# Minibinder variants against a bacterial rubrerythrin diiron-binding domain-containing protein

The target is a bacterial rubrerythrin diiron-binding domain-containing protein.

Target sequence: MSELNFYTAGSTLDAKSALDVEALETIYRLEMSGEHFYNLLADRVGNEEAADLLRKNAVEERGHARRIARALSIKTGTEWSPTAEQEILLDAPMPDSIDAPLFLAVVKGEIDGDAGYQHWADLETNEDIARLLRLNGREETVHAGRAQQVYEILSR

Starting binder sequence: MTPEDLLDLIRSLEPGNERFIKKFLLRPFLPFFSRAKMSAEDILEFIRKADEIIEERERKYREANQ

Computed backbone of the complex, before any changes:
């Protein structure tokens, strides 16, 4: 495990403390990579109704990254910008086709993502940063709802 | 890496970080589930096992730090 990817980069985060700059930078990269992740899923489900739902999730992931960039600017006291390395998307290997059962794991992951963001917001002392984290978290639950619909569509 | 290897990874993490495991490690299950051709029942069973391990560890952590 010498190289982190989209699936493993979150293992470097610490749930016991408010997010520091390094943690927020990791989350920025994860959120930017999340758009790519959902577009890869959309390309592979073989159903246009399901793909449209996944592309809506994909577009929203950029909004999550922008909120994290704003949180970074607040925490650092200056306009934060990603480095060239931080703009490189995390690798998200996946099979050529995706079927219904996999979306149950996506649903669970997005629900847990909401809980994770709310947990970090509870630890955060800056109220503007906490608000940004809670907004990202609530939208993860919206994404879980669309992933559940995808599961149901593909299960017909 | 097998589904049991992932459960063992969860068991090996420093106490108190279990919530992040749910959030980010459950997303990585897609490659394993697809490669293993796991059914919906298999995936739900894996999720239940992972949740059980995480909940037990969170409970022990809270008790040790009250």
């Amino acid at each position: 495990m010498s190289e982190l990817n989209f699936y493993t980069a979150g293992s470097t985060l610490d749930a016991k403390s408010a997010l520091d700059v390094e943690a927020l930078e990791t989350i920025y990269r994860l959120e930017m990579s999340g758009e790519h992740f959902y577009n890869l899923l959309a390309d592979r489900v073989g159903n246009e109704e399901a793909a449209d739902l996944l592309r809506k999730n994909a577009v929203e992931e950029r909004g999550h990254a922008r909120r994290i960039a704003r949180a970074l600017s607040i925490k650092t006291g200056t306009e934060w910008s990603p480095t060239a390395e931080q703009e490189i998307l995390l690798d998200a290997p996946m099979p050529d086709s995706i079927d219904a059962p996999l979306f149950l794991a996506v649903v669970k992951g997005e629900i847990d993502g909401d809980a994770g963001y709310q947990h970090w917001a509870d630890l955060e002392t800056n109220e503007d940063i906490a608000r940004l984290l809670r907004l990202n978290g609530r939208e993860e639950t919206v994404h879980a709802g669309r992933a559940q619909q995808v599961y149901e569509i593909l299960s017909r | 890496m097998t589904p049991e290897d992932l459960l063992d990874l969860i068991r090996s993490l420093e106490p108190g970080n279990e919530r992040f495991i749910k959030k980010f490690l459950l997303r990585p299950f897609l490659p394993f589930f697809s490669r293993a051709k796991m059914s919906a029942e298999d995936i739900l069973e894996f999720i239940r096992k992972a949740d059980e391990i995480i909940e037990e560890r969170e409970r022990k952590y809270r008790e040790a730090n009250q």

All structures and effects are computed predictions, with no experimental confirmation.

## 1. Lys23Asp

Binder Lys23, in helix 2, rests against target Asp112 and Gly113. For Lys23Asp, predicted binding to the target is lower, and the starting design remains the parent. The variant has no reliably modelled placement, possibly because Asp112 repels the new carboxylate.

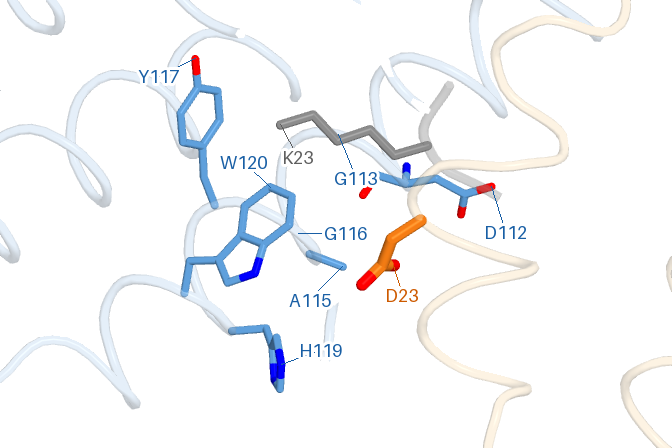
Lys23Asp near target Asp112 and Gly113, with the old side chain gray, the new one orange and target residues blue. Throughout, dashed lines are the polar contacts of just the one model drawn; a bond that most other predictions lack is treated as absent in the text.

## 2. Leu26Gln and Arg27Pro

In binder helix 2, Leu26 touches target Lys108, while Arg27 contacts target Phe6 and forms a salt bridge with Glu110. Leu26Gln with Arg27Pro brings predicted affinity down, and both are dropped. The binding geometry becomes uncertain. Proline may disrupt the helix and glutamine may weaken nonpolar packing, but their effects cannot be separated.

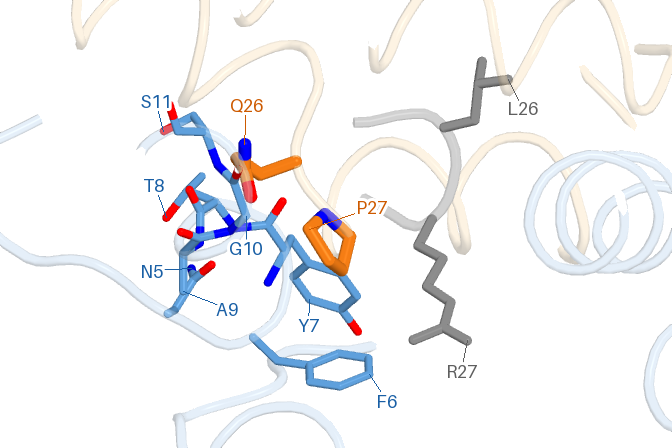
Leu26Gln and Arg27Pro superimposed on the parent's pose, with target Phe6, Tyr7 and Gly10.

## 3. Phe20Trp and Arg27Met

Phe20Trp and Arg27Met both alter binder helix 2, where Phe20 touches target Ala15 and Trp120, and Arg27 meets target Phe6 and Glu110. Computed against the parent, the pair is positive for binding and is carried forward. Trp20 contacts target Ala15, Ala115 and His119, and Met27 reaches target Tyr7, Phe37 and Val106. Methionine plausibly suits these hydrophobic neighbors, although neither mutation can be credited alone.

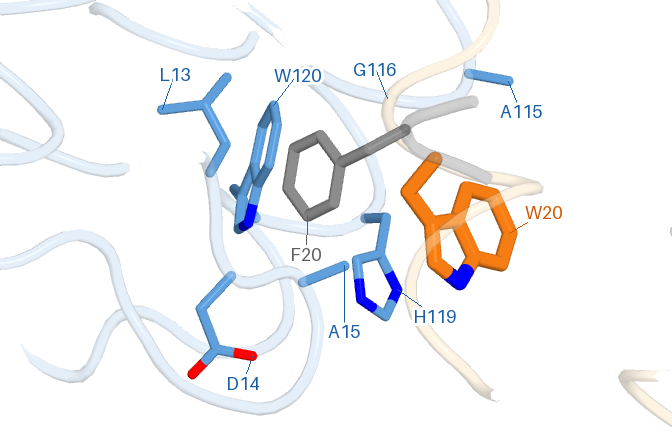
Phe20Trp with target Ala15, Ala115, His119 and Trp120.

## 4. Leu13Gly

Binder Leu13 lies in a loop and makes no persistent target contact. The interface with Leu13Gly is expected to be worse than that of the parent, which is retained. No dependable pose emerges. Lost contacts do not explain this, but glycine may loosen the loop leading into helix 2.

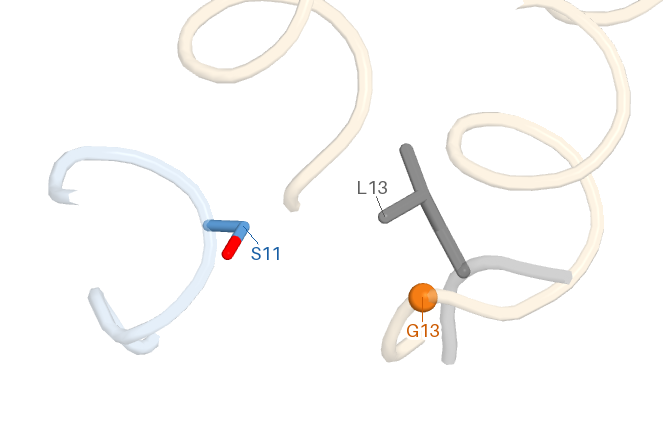
Leu13Gly beside target Ser11.

## 5. Phe32Val

Binder Phe32, in helix 3, has no consistent partner on the target. The call for Phe32Val is that predicted binding is up, making this variant the parent. Val32 also lacks stable contacts, and some are lost elsewhere, including that of binder Met27 with target Tyr7. The contacts do not account for the gain.

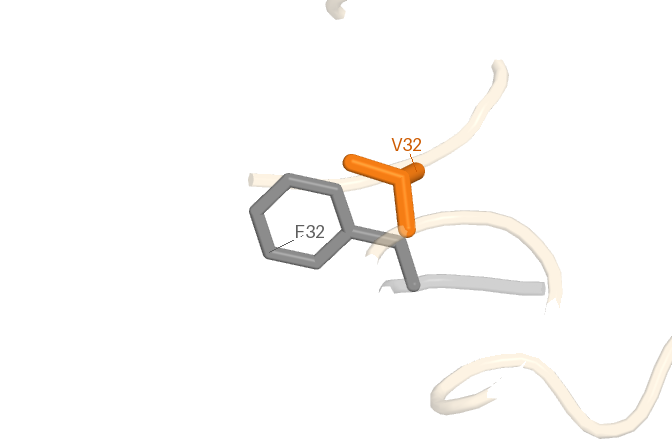
Phe32Val, with no target residue near enough to draw.

## 6. Asn17Lys and Leu30Tyr

Binder Asn17, in helix 2, lies along target Asp14 to Lys16 and hydrogen-bonds to the Ala15 backbone. Binder Leu30, in helix 3, contacts target Phe37, Pro95, Leu102 and Val106. The binder with Asn17Lys and Leu30Tyr is predicted to underperform the parent by a wide margin and is discarded.

Lys17 only grazes the target loop, Tyr30 keeps just Pro95 and Leu102, and the salt bridge from binder Glu14 to target Lys16 disappears. Either the lost hydrogen bond or a poor fit of the larger, more polar tyrosine could contribute.

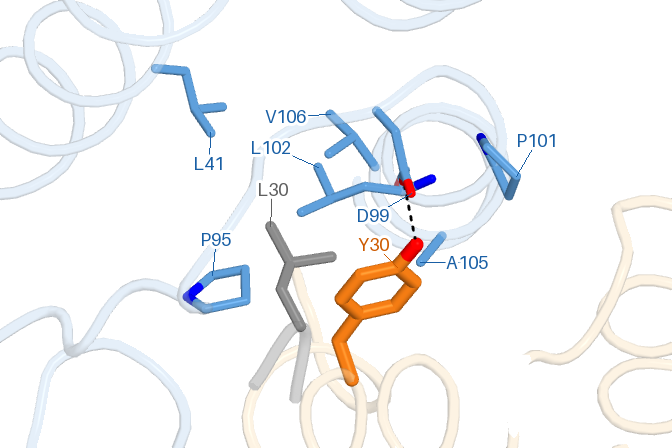
Leu30Tyr with target Pro95, Leu102 and Val106.

## 7. Phe33Asp

Binder Phe33, in helix 3, sits against target Ala105. For Phe33Asp, predicted binding is much lower, so the parent stands. The variant cannot be placed with confidence, probably because aspartate replaces a broad nonpolar ring with a charge that is costly to bury.

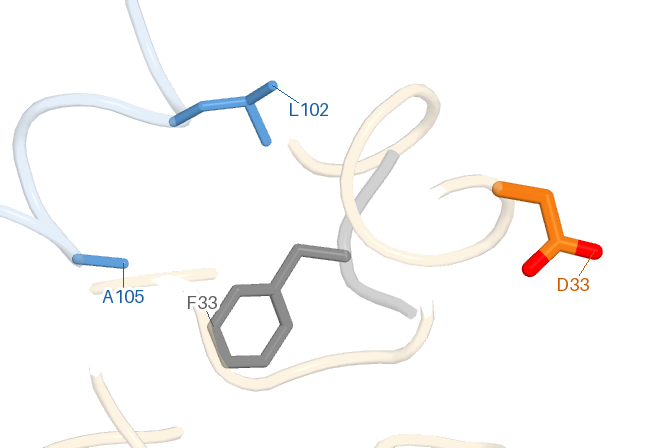
Phe33Asp superimposed on the parent's pose, with target Leu102 and Ala105.

## 8. Ser34Leu

Binder Ser34, in helix 3, touches target Pro95 and Leu102. Ser34Leu registers a drop in predicted affinity and is not kept. Leucine adds a contact with target Met94, but the binder shifts, and its Trp20 leaves target Ala15, Ala115 and His119 for Gly10. Extra bulk here appears to disturb packing elsewhere.

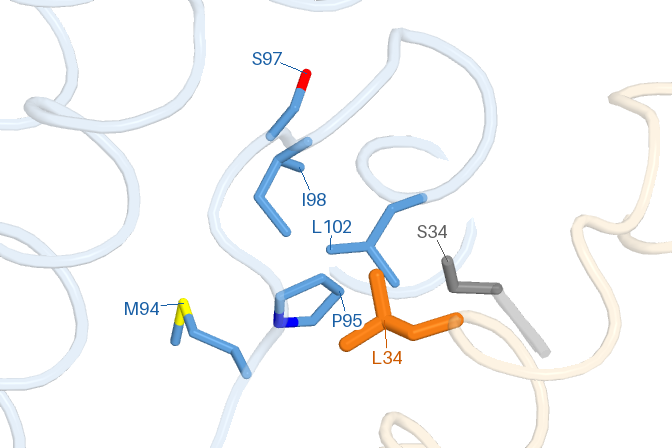
Ser34Leu with target Met94, Pro95 and Leu102.

## 9. Lys22Met

In the current parent, Lys22 of helix 2 holds no lasting target contact. Computed against that parent, Lys22Met is positive for binding and is adopted. Met22 lies against target Asp112, and binder Leu9 gains target Tyr7, although binder Glu14 loses its salt bridge. A neutral side chain may avoid repulsion from target Lys108, which is close to Lys22 in the starting design.

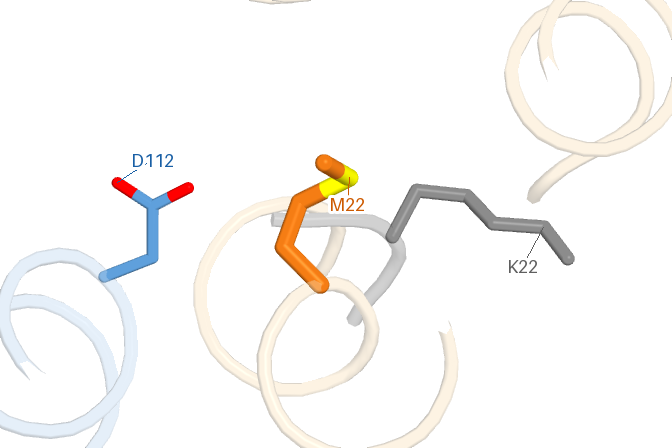
Lys22Met beside target Asp112.

## 10. Asn17Phe

Binder Asn17 now hydrogen-bonds to the backbone of target Leu13, Asp14 and Lys16, and touches Trp120. The modelled interface with Asn17Phe is about as good as that of the parent, which stays in place. Phe17 finds no stable partner, but binder Trp20 gains target Gly113 and binder Met22 gains target Lys108. These additions may offset the lost hydrogen bonds.

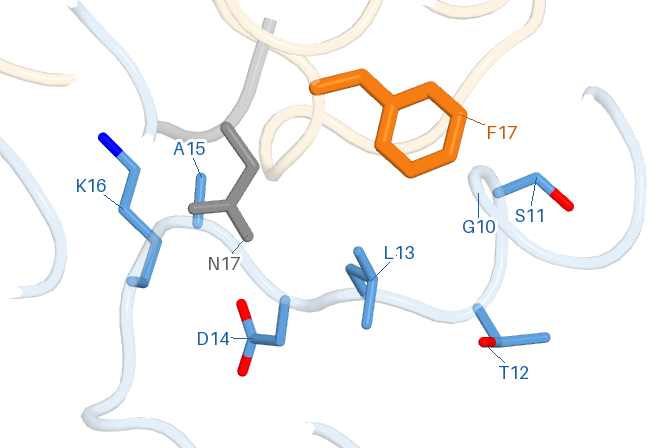
Asn17Phe with target Leu13, Asp14, Ala15 and Lys16.

## 11. Ile43Trp

Binder Ile43, in helix 4, nestles among target Pro101, Leu102, Leu104 and Ala105. The call for Ile43Trp is that predicted binding is sharply down, and isoleucine stays. Trp43 retains only Pro101 and Ala105, and binder Leu9 and Leu25 both lose target Tyr7. The indole is probably too large for this patch.

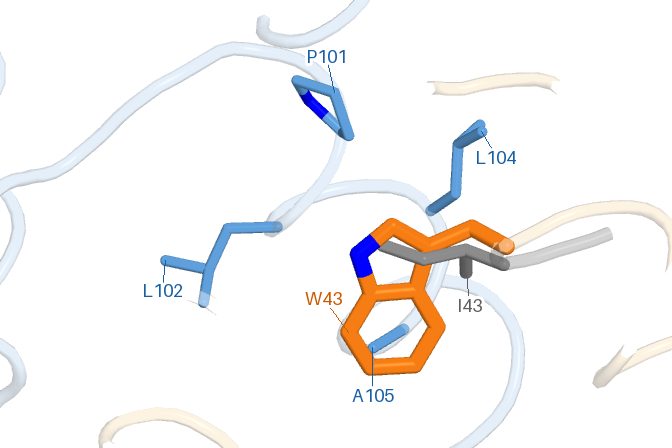
Ile43Trp with target Pro101, Leu102, Leu104 and Ala105.

## 12. Ser34Phe

Binder Ser34, in helix 3, now touches only target Leu102. The binder with Ser34Phe is predicted to fall far short of the parent and is set aside. Phe34 adds target Met94, Pro95 and Ile98, while binder Leu9, Asn17 and Phe24 lose target Tyr7, Trp120 and Phe6, respectively. As with leucine, more local packing seems to come at the expense of the overall fit.

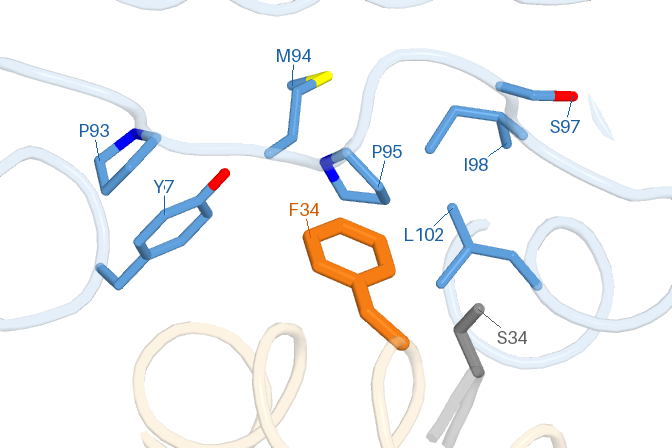
Ser34Phe with target Met94, Pro95, Ile98 and Leu102.

## 13. Leu13Met

The binder's loop residue Leu13 now contacts target Asp14. For Leu13Met, predicted binding is essentially steady, and the parent is unchanged. Met13 touches target Tyr7 instead. Unlike glycine, a hydrophobic residue of similar size may preserve the shape of the loop.

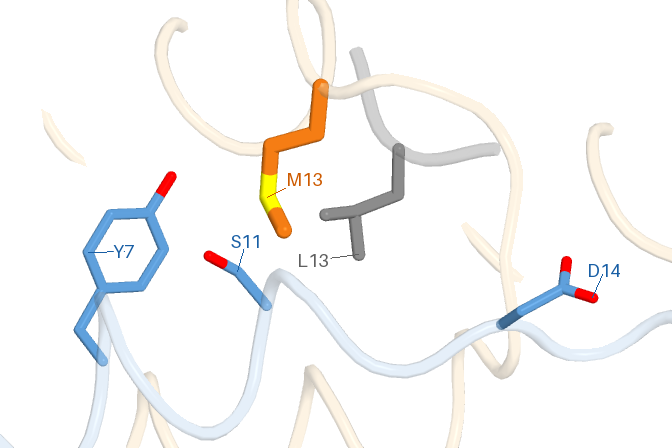
Leu13Met with target Tyr7, Ser11 and Asp14.

## 14. Leu26Glu

Binder Leu26, in helix 2, leans on target Lys108. Leu26Glu sends predicted affinity steeply down and is rejected. No reliable bound arrangement results, despite the opportunity to pair opposite charges. Leucine probably covers the hydrocarbon portion of the lysine, a role that a carboxylate fills poorly.

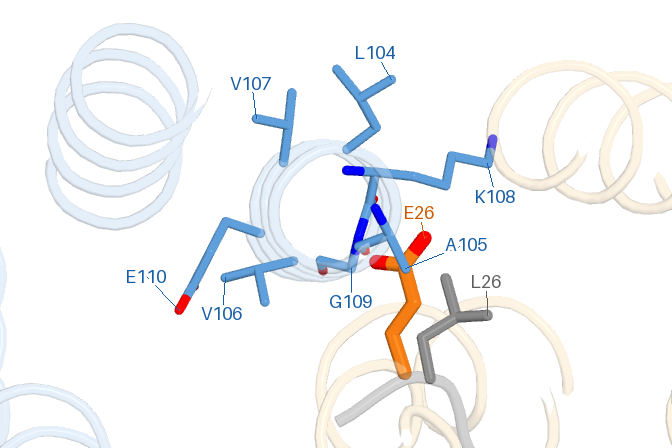
Leu26Glu superimposed on the parent's pose, with target Ala105, Lys108 and Gly109.

## 15. Ile43Asp

Ile43Asp replaces the binder helix 4 side chain that meets target Pro101, Leu102, Leu104 and Ala105. Computed against the parent, it is strongly negative for binding and is not retained. The variant's position on the target is unresolved. Together with the tryptophan result, this suggests that the site needs both nonpolar character and moderate size.

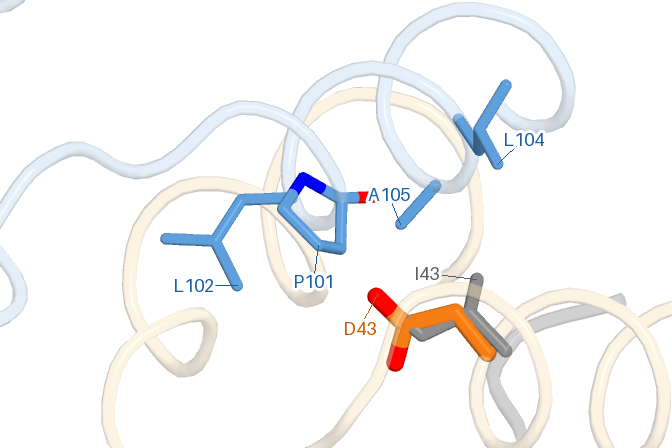
Ile43Asp superimposed on the parent's pose, with target Pro101, Leu102, Leu104 and Ala105.

## 16. Trp20Val

Binder Trp20, in helix 2, now contacts target Leu13, Ile27, Gly116, Tyr117 and Trp120. The interface with Trp20Val is expected to be better than that of the parent, and the mutation is carried forward. Val20 touches target Ala15, Gly116 and Trp120, while binder Phe24 gains target Leu13. The compact side chain may let the helix settle more comfortably.

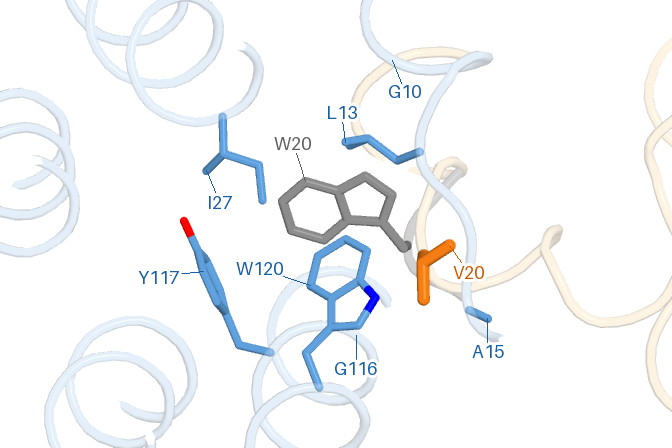
Trp20Val with target Leu13, Ala15, Gly116 and Trp120.

## 17. Lys23Asn

Binder Lys23, in helix 2, now forms salt bridges with target Glu61, Glu110 and Glu140 and lies against Gly109. The call for Lys23Asn is that predicted binding is down, so lysine remains. Asn23 touches only target Gly109 and Gly113. As with aspartate, the loss suggests that this acidic region prefers a long, positively charged side chain.

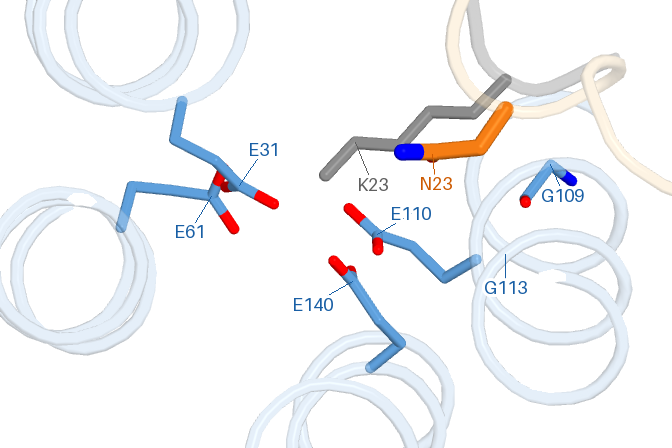
Lys23Asn with target Glu61, Glu110 and Glu140.

## 18. Arg19His

Binder Arg19, in helix 2, forms a salt bridge with target Asp112 while sitting near the like charge of target Lys108. The binder with Arg19His is predicted to underperform the parent and is dropped. His19 scarcely reaches Asp112, and binder Asn17 loses its packing against target Asp14. Histidine is likely too short and too weakly charged to replace arginine.

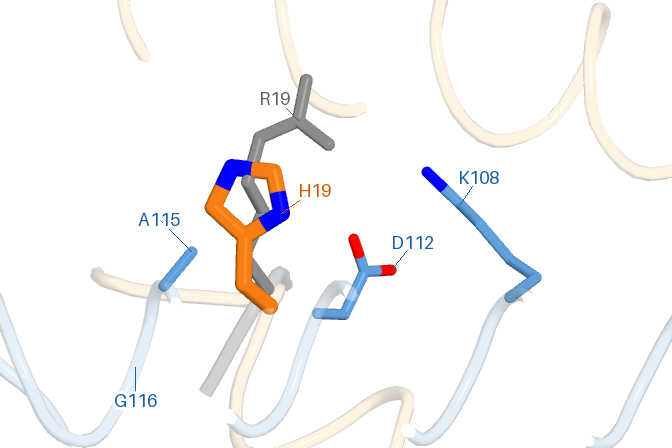
Arg19His with target Lys108 and Asp112.

## Final design and target preferences

The best design is the variant from trial 16, which differs from the start by Phe20Val, Lys22Met, Arg27Met and Phe32Val and is predicted to bind far better.

Final binder sequence: MTPEDLLDLIRSLEPGNERVIMKFLLMPFLPVFSRAKMSAEDILEFIRKADEIIEERERKYREANQ

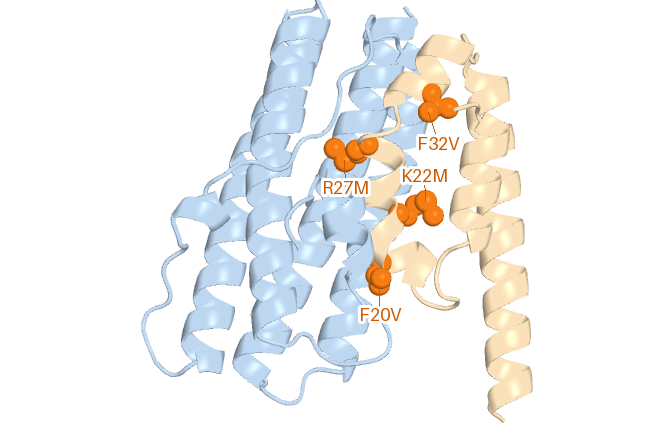
The final complex, with the target pale blue, the binder pale orange and side chains that differ from the start as orange spheres.

The predictions favor a binder that combines well-fitted hydrophobic packing with positive charges facing acidic target residues. In helix 2, they favor Lys23 at the target's glutamate cluster, Arg19 and a neutral Met22 beside target Asp112, and nonpolar Leu26 against target Lys108. Valine is preferred to tryptophan at binder position 20. Binder Met27 and Leu30 both meet target Phe37, although each position is varied only alongside another.

In helices 3 and 4, the predictions favor Phe33 and a medium-sized, nonpolar Ile43 against the target patch from Pro101 to Ala105, with a small residue at position 34. Valine is also preferred to phenylalanine at position 32, without an evident contact to explain it. They disfavor acidic side chains at binder positions 23, 26, 33 and 43, added bulk at 34 and 43, and glycine at 13.